Scientist: The target is a bacterial HEPN domain-containing protein, and the starting design is an 88-residue minibinder.

Target: MKHNDKNKAALIQYRIEQANNTIETVLLLIENDKYNAAVNRIYYGMFYILLAIAVKTGFETSKHQQLIGWFNKTFIKEDILPKRFGKTISQVFKSRQISDYEAFVEFEKKEVLQLFEDMKDFIKTLEEYLKNN

Starting design: MSSLIERLLADVREIAKNMSPSQKFFALDLMELVQDGDISADVAMDLADQYDKGGGKGVYQVVQRFLMALEAGEPDAFEKFMEALLEQ

In silico complex, binder last:
Amino acid sequence: MKHNDKNKAALIQYRIEQANNTIETVLLLIENDKYNAAVNRIYYGMFYILLAIAVKTGFETSKHQQLIGWFNKTFIKEDILPKRFGKTISQVFKSRQISDYEAFVEFEKKEVLQLFEDMKDFIKTLEEYLKNN
Amino acid sequence: MSSLIERLLADVREIAKNMSPSQKFFALDLMELVQDGDISADVAMDLADQYDKGGGKGVYQVVQRFLMALEAGEPDAFEKFMEALLEQ
Repeated sequence: MKHNDKNKAALIQYRIEQANNTIETVLLLIENDKYNAAVNRIYYGMFYILLAIAVKTGFETSKHQQLIGWFNKTFIKEDILPKRFGKTISQVFKSRQISDYEAFVEFEKKEVLQLFEDMKDFIKTLEEYLKNN
Repeated sequence: MSSLIERLLADVREIAKNMSPSQKFFALDLMELVQDGDISADVAMDLADQYDKGGGKGVYQVVQRFLMALEAGEPDAFEKFMEALLEQ
């Protein structure tokens, strides 16, 4: 049985679906004024689609920073994907990381709505990349 | 005799049979948020109810049982529930 080929394709599809479903979670969190939780799920939705890209290309890591660094080096620095995405994922990762180690960070609705639009753009664009490559 | 966690996971496997992939992912999101303290148990149940539109659907039932596992101090509750949800 060729488990690796089936598992790889299934894992890619699972991560794509996971990322897209996270958009719905973020919307519900925003509607309920749970802005910090929404930022958390914005990050993870973007992270999940990055994992799909990583699986497709054979890049493996368990470390968030290594995945983001690899993404920036491989796709952003080489102009394969828009540079704004490197900024967005780095900013959201730092925001999540800071809330784990410092005083509680509060996000305003306007900020969260902009990050949400950035998240949707990020996921859509990376999903199209996966489809065409 | 089954332990509490074994009974909760058996329930989740049955509930999962009638859950869509979207329902499963949403339940996982809520469970992760509540275990990490990003939302309270009450907020998680309210969001589950809103998602199910009050229809007594699987998200509410799964999250409710997850909260019982957390209250009982069950180790690795999230991973066990994730495995039970995704077996299908």

How does the binder sit?

Colleague: Every structure and outcome here comes from prediction, with no experimental measurement behind it. Binder helix 2 lies across a mostly helical surface. Its Phe25 rests against target Tyr14, Glu17, Gln18 and Asn21, and its Phe26 against Thr25 and Leu28. Binder Asp29 hydrogen-bonds to Thr25 and, like Glu32, forms a salt bridge with target Arg41. Binder Leu33 nestles among Leu29, Ala37, Asn40 and Arg41.

From helix 3, Val43 meets target Lys34, Leu47 covers Leu28 and Asn32, and Gln50 hydrogen-bonds to Asn32. From helix 5, Leu86 touches target Tyr14. This design is our template until a better one replaces it.

Scientist: What does Pro21→Thr/Gly54→Lys do in the first round?

Colleague: It is expected to be a much weaker binder. Neither binder Pro21, in helix 2, nor Gly54, in a loop, holds a steady target contact, yet the variant cannot be placed reliably. Contacts don't explain this, though proline and glycine often shape the backbone.

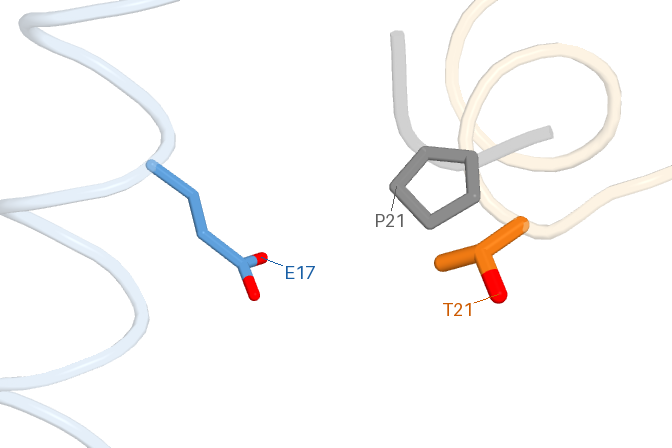
Pro21→Thr near target Glu17, overlaid on the template's pose, with the old side chain gray, the new one orange and target residues blue. The close-ups each come from a single predicted structure, whose polar contacts are dashed; the text follows the consensus of the predictions, so the two can differ.

Scientist: And Met1→Ser/Ser22→Leu?

Colleague: Predicted affinity is far lower, and the binding pose becomes uncertain. Binder Met1 has no lasting contact, while Ser22 in helix 2 grazes target Asn21. Leucine may suit that polar neighbor poorly, but the mutations can't be separated here.

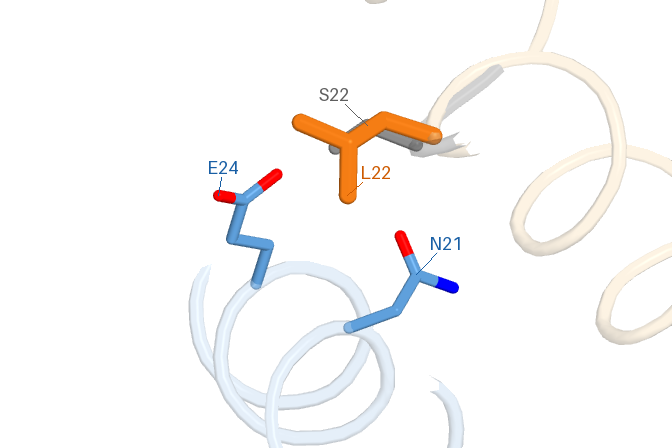
Ser22→Leu with target Asn21 and Glu24.

Scientist: How about Lys57→Pro?

Colleague: Predicted affinity is essentially unchanged. Neither side chain at this binder loop position engages the target. Binder Leu86 loses touch with target Tyr14, at no evident cost. We keep the starting template.

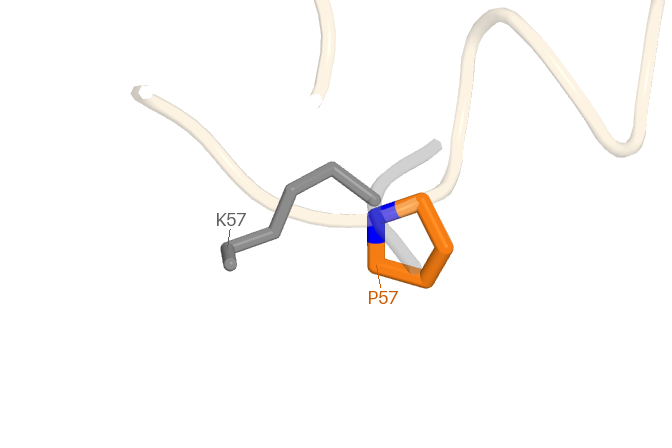
Lys57→Pro, with no target residue close enough to draw.

Scientist: What comes of Asp38→Glu/Tyr51→Gln?

Colleague: The pair is expected to help, and both mutations enter the template. In a binder loop, Asp38 only brushes target Ala37 and Asn40, whereas the longer glutamate settles against them, despite nearing the like charge of target Asp100. In helix 3, Tyr51 skims target Glu24 and Gln51 holds no steady contact. The extra reach at 38 is a plausible cause, though it isn't isolated.

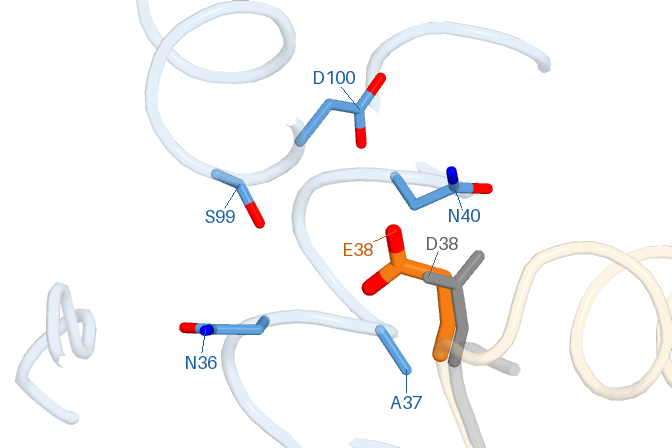
Asp38→Glu with target Asn36, Ala37, Asn40, Ser99 and Asp100.

Scientist: Where does Ser22→Tyr/Gln50→Val lead?

Colleague: It is predicted to destabilize the complex severely, leaving no dependable pose. In the current template, binder Ser22 hydrogen-bonds to target Asn21, and Gln50 to target Asn32. Tyrosine is much bulkier than serine, and valine's side chain cannot hydrogen-bond, so either could be responsible.

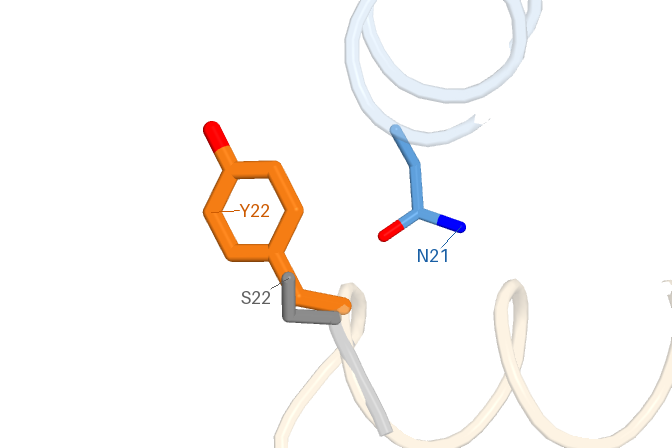
Ser22→Tyr with target Asn21.

Scientist: What about Phe25→Asp/Glu38→Asn?

Colleague: That is expected to reduce affinity sharply, and no convincing pose emerges. Aspartate removes the binder's broad ring from target Tyr14, Glu17, Gln18 and Asn21, and would put a negative charge near Glu17. That seems the likelier problem, although Asn38 also shortens the side chain reaching target Ala37 and Asn40.

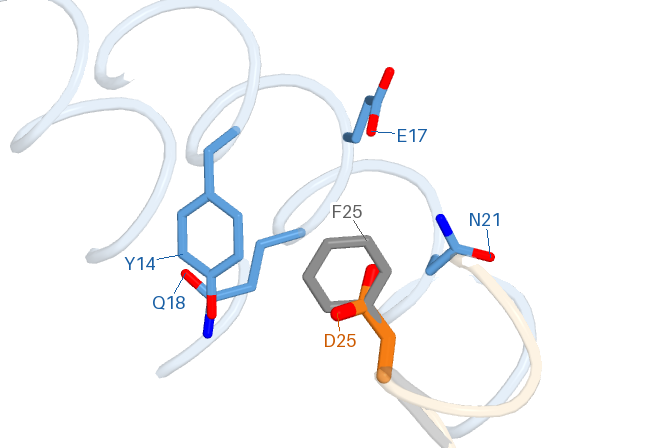
Phe25→Asp overlaid on the template's pose, with target Tyr14, Glu17, Gln18 and Asn21.

Scientist: How does Glu32→Lys/Leu33→Phe/Leu47→Gly fare?

Colleague: It is expected to hurt badly, with the binder's placement unresolved. Lysine would turn the salt bridge with target Arg41 into repulsion. Phenylalanine may crowd Leu33's niche between target Leu29, Ala37, Asn40 and Arg41. Glycine strips the cover from target Leu28 and Asn32 and could loosen helix 3. Any of these might suffice.

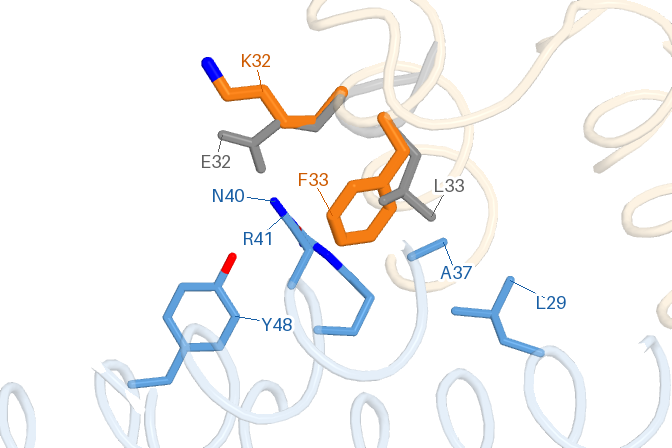
Leu33→Phe and Glu32→Lys overlaid on the template's pose, with target Leu29, Ala37, Asn40, Arg41 and Tyr48.

Scientist: And the round with Glu32→Arg/Gln50→Thr?

Colleague: Predicted affinity is much lower, again without a trustworthy pose. Binder Arg32 would face target Arg41 with the same charge, and Thr50 may be too short to keep the hydrogen bond to target Asn32. A positive charge at binder position 32 looks unfavorable, though it never arrives alone.

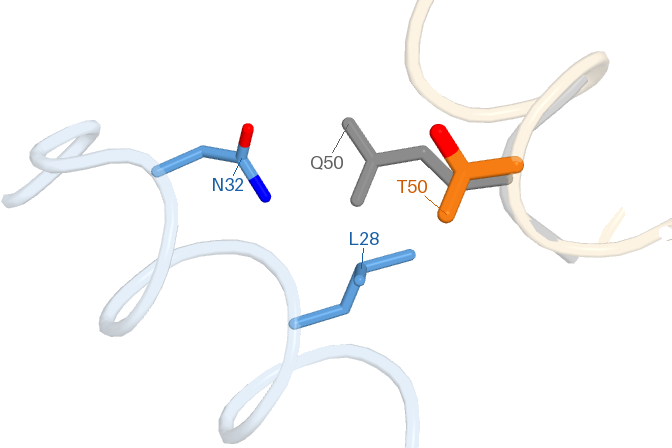
Gln50→Thr overlaid on the template's pose, with target Leu28 and Asn32.

Scientist: What happens with Glu32→Gln/Met82→Glu?

Colleague: This is expected to be a stronger binder, and it becomes the template. Binder Gln32 trades the salt bridge for a hydrogen bond to target Arg41 and also leans on Tyr44. Position 82, in helix 5, has no steady contact before or after, while binder Gln51 now meets target Leu28. The credit can't be divided, but Arg41 apparently accepts a neutral amide partner here, perhaps because binder Asp29 already offers a negative charge.

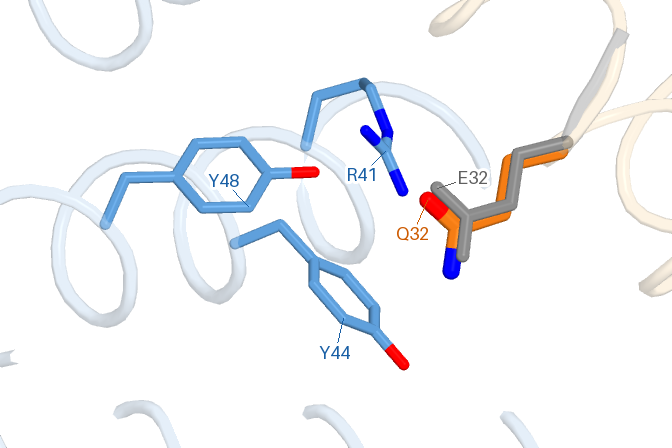
Glu32→Gln with target Arg41, Tyr44 and Tyr48.

Scientist: What is the effect of Phe26→Val/Leu47→Glu?

Colleague: The pair is predicted to destabilize the complex greatly, and the pose is no longer credible. Binder Phe26 and Leu47 both cover target Leu28, with Phe26 also on Thr25 and Leu47 on Asn32. Shrinking one while charging the other probably leaves that hydrophobic patch without a suitable partner.

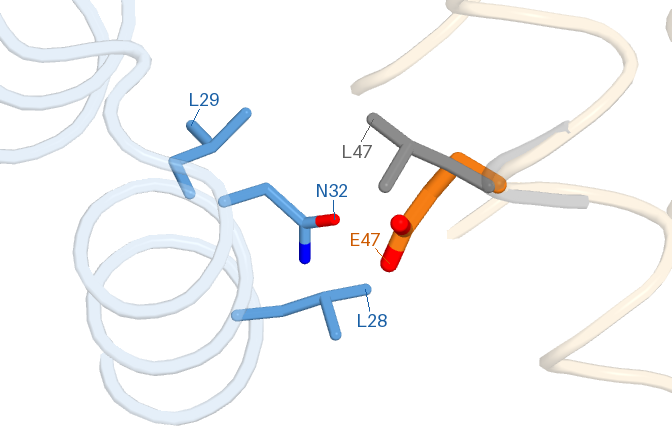
Leu47→Glu overlaid on the template's pose, with target Leu28, Leu29 and Asn32.

Scientist: How does Ile5→Ala/Asp42→Ser/Val43→Glu compare?

Colleague: It is expected to enhance affinity, so all three mutations carry forward. Binder positions 5, in helix 1, and 42, in helix 3, make no steady target contact either way. Glu43 keeps valine's contact with target Lys34 and adds a salt bridge, the most obvious candidate for the gain. Binder Glu38 also no longer sits close to target Asp100, which may ease repulsion.

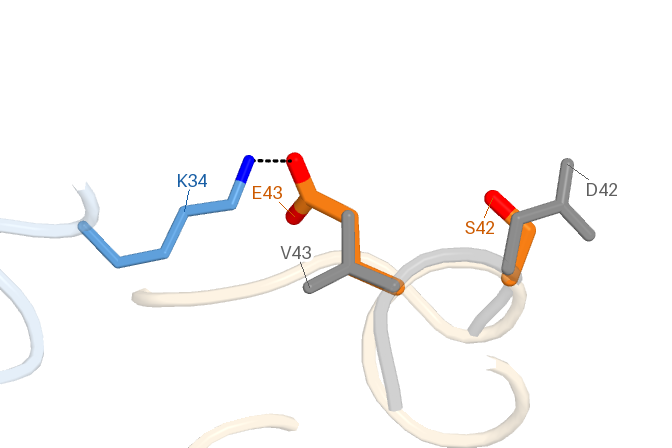
Val43→Glu and Asp42→Ser with target Lys34.

Scientist: And Leu86→Phe?

Colleague: Predicted affinity is higher, and Phe86 joins the template. Both side chains touch target Tyr14, but an aromatic ring probably offers the tyrosine a broader surface. Binder Glu82 now hydrogen-bonds to Tyr14 too. As this is a single mutation, the gain traces to position 86.

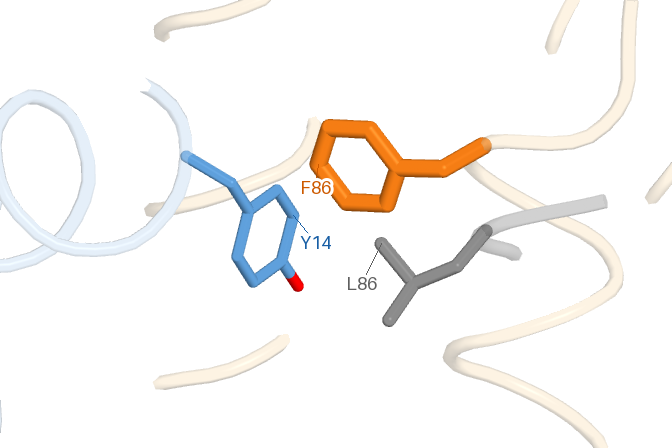
Leu86→Phe with target Tyr14.

Scientist: What does Leu28→Phe/Gln32→Trp give?

Colleague: It is expected to be a far weaker binder. In the current template, Gln32 hydrogen-bonds to target Arg41 and Tyr48. Tryptophan lies against Arg41 and Tyr44 but loses those bonds, and binder Glu82 loses its bond to Tyr14. In helix 2, binder Leu28 grazes target Tyr14 and Gln18, and Phe28 merely grazes Gln18 and Tyr48. Added bulk seems a poor substitute for the polar contacts.

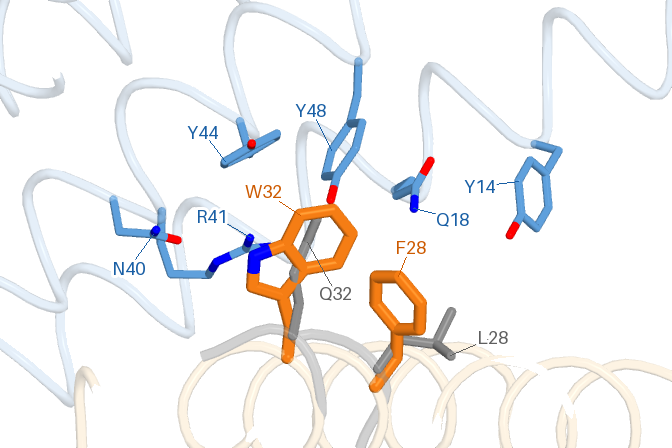
Gln32→Trp and Leu28→Phe with target Tyr14, Gln18, Asn40, Arg41, Tyr44 and Tyr48.

Scientist: What about Ser22→Leu by itself?

Colleague: It is expected to hurt. Leucine still touches target Asn21 but cannot make serine's hydrogen bond, which probably explains the cost in this template. We keep Ser22.

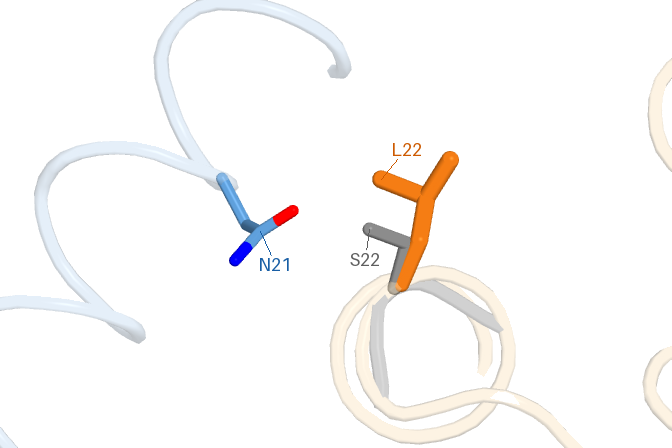
Ser22→Leu with target Asn21.

Scientist: And Gln32→Val/Phe86→Val?

Colleague: These are expected to reduce affinity substantially. Binder Val32 still touches target Arg41, but gives up Tyr44 and the hydrogen bonds to Arg41 and Tyr48. Val86 stays on target Tyr14 with a much smaller side chain. Both changes plausibly contribute.

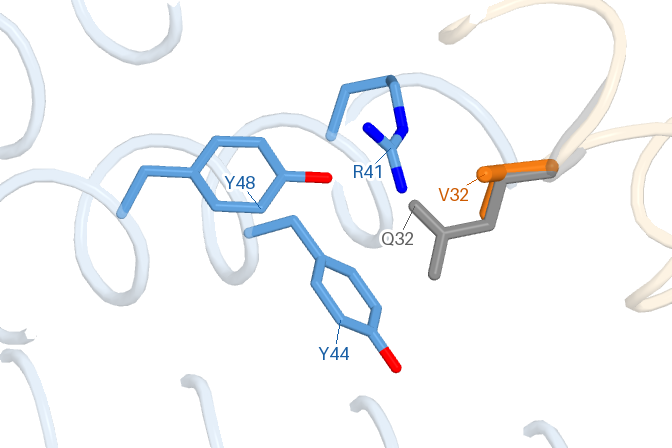
Gln32→Val with target Arg41, Tyr44 and Tyr48.

Scientist: How does Ser22→Leu/Phe26→Val turn out?

Colleague: Predicted affinity is about level, so the template stands. Binder Leu22 gives up the hydrogen bond but lies against target Asn21 and Glu24. Val26 leaves Thr25 and Leu28 for Glu24, and binder Gln50 picks up Leu28. Meanwhile, binder Asp36 loses a hydrogen bond to target Asn40, and Glu38 leaves Ala37. Since Leu22 alone is unfavorable, the interface may be shifting to compensate, though the contacts don't fully explain it.

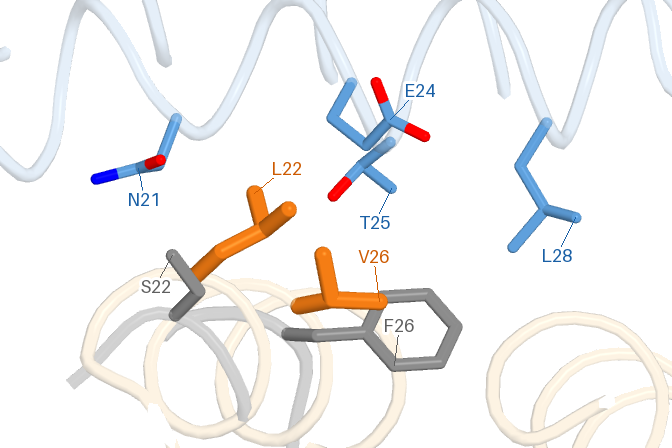
Phe26→Val and Ser22→Leu with target Asn21, Glu24, Thr25 and Leu28.

Scientist: And Phe26→Ala/Leu47→Met?

Colleague: That pair is predicted to destabilize the complex markedly. Binder Ala26 loses Phe26's contacts with target Thr25 and Leu28, and Asp36 loses its bond to Asn40. Met47 keeps target Leu28 and Asn32 and adds Leu29, and binder Gln50 reaches Leu28, but these apparently don't compensate. Alanine may be too small where valine can still touch the target, although methionine could share the blame.

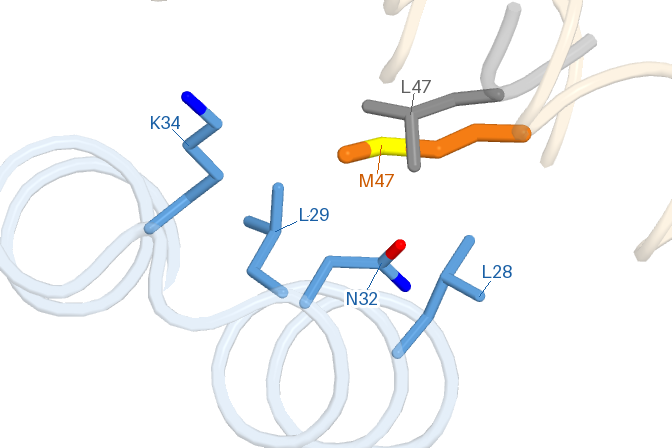
Leu47→Met with target Leu28, Leu29, Asn32 and Lys34.

Scientist: Which design comes out best overall?

Colleague: The one carrying Ile5→Ala/Glu32→Gln/Asp38→Glu/Asp42→Ser/Val43→Glu/Tyr51→Gln/Met82→Glu/Leu86→Phe. It is expected to be a much stronger binder than the start, and its interface is predicted with confidence.

Final design: MSSLAERLLADVREIAKNMSPSQKFFALDLMQLVQDGEISASEAMDLADQQDKGGGKGVYQVVQRFLMALEAGEPDAFEKFEEALFEQ

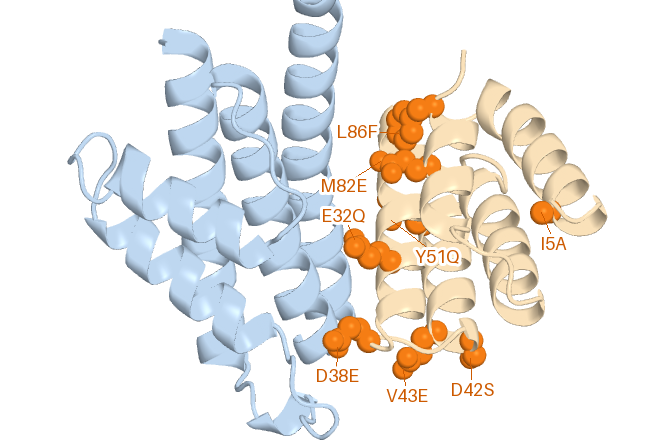
The whole final complex, with the target pale blue, the binder pale orange and side chains that differ from the start as orange spheres.

Scientist: So what does this target want from a binder?

Colleague: The predictions favor aromatic rings at binder positions 25 and 86 around target Tyr14, with Glu82 hydrogen-bonding to it. They favor hydrophobic cover for target Leu28 from Phe26 and Leu47, and Leu33 beside target Leu29 and Ala37. Position 26 can take valine when Leu22 accompanies it, though without a gain.

Among the polar contacts, they favor binder Asp29 against target Arg41 and Thr25, a neutral Gln32 bonding to Arg41 and Tyr48, and an acidic Glu43 facing Lys34. Binder Ser22 pairs with target Asn21, while Asp36 and Glu38 meet Asn40.

They argue against positive or purely hydrophobic side chains at binder position 32, acids at 25 or 47, shrinking 26 to alanine or 86 to valine, and giving up Ser22's hydrogen bond without compensation. Most of these preferences rest on combined mutations; only those for Phe86 and Ser22 rest on single ones.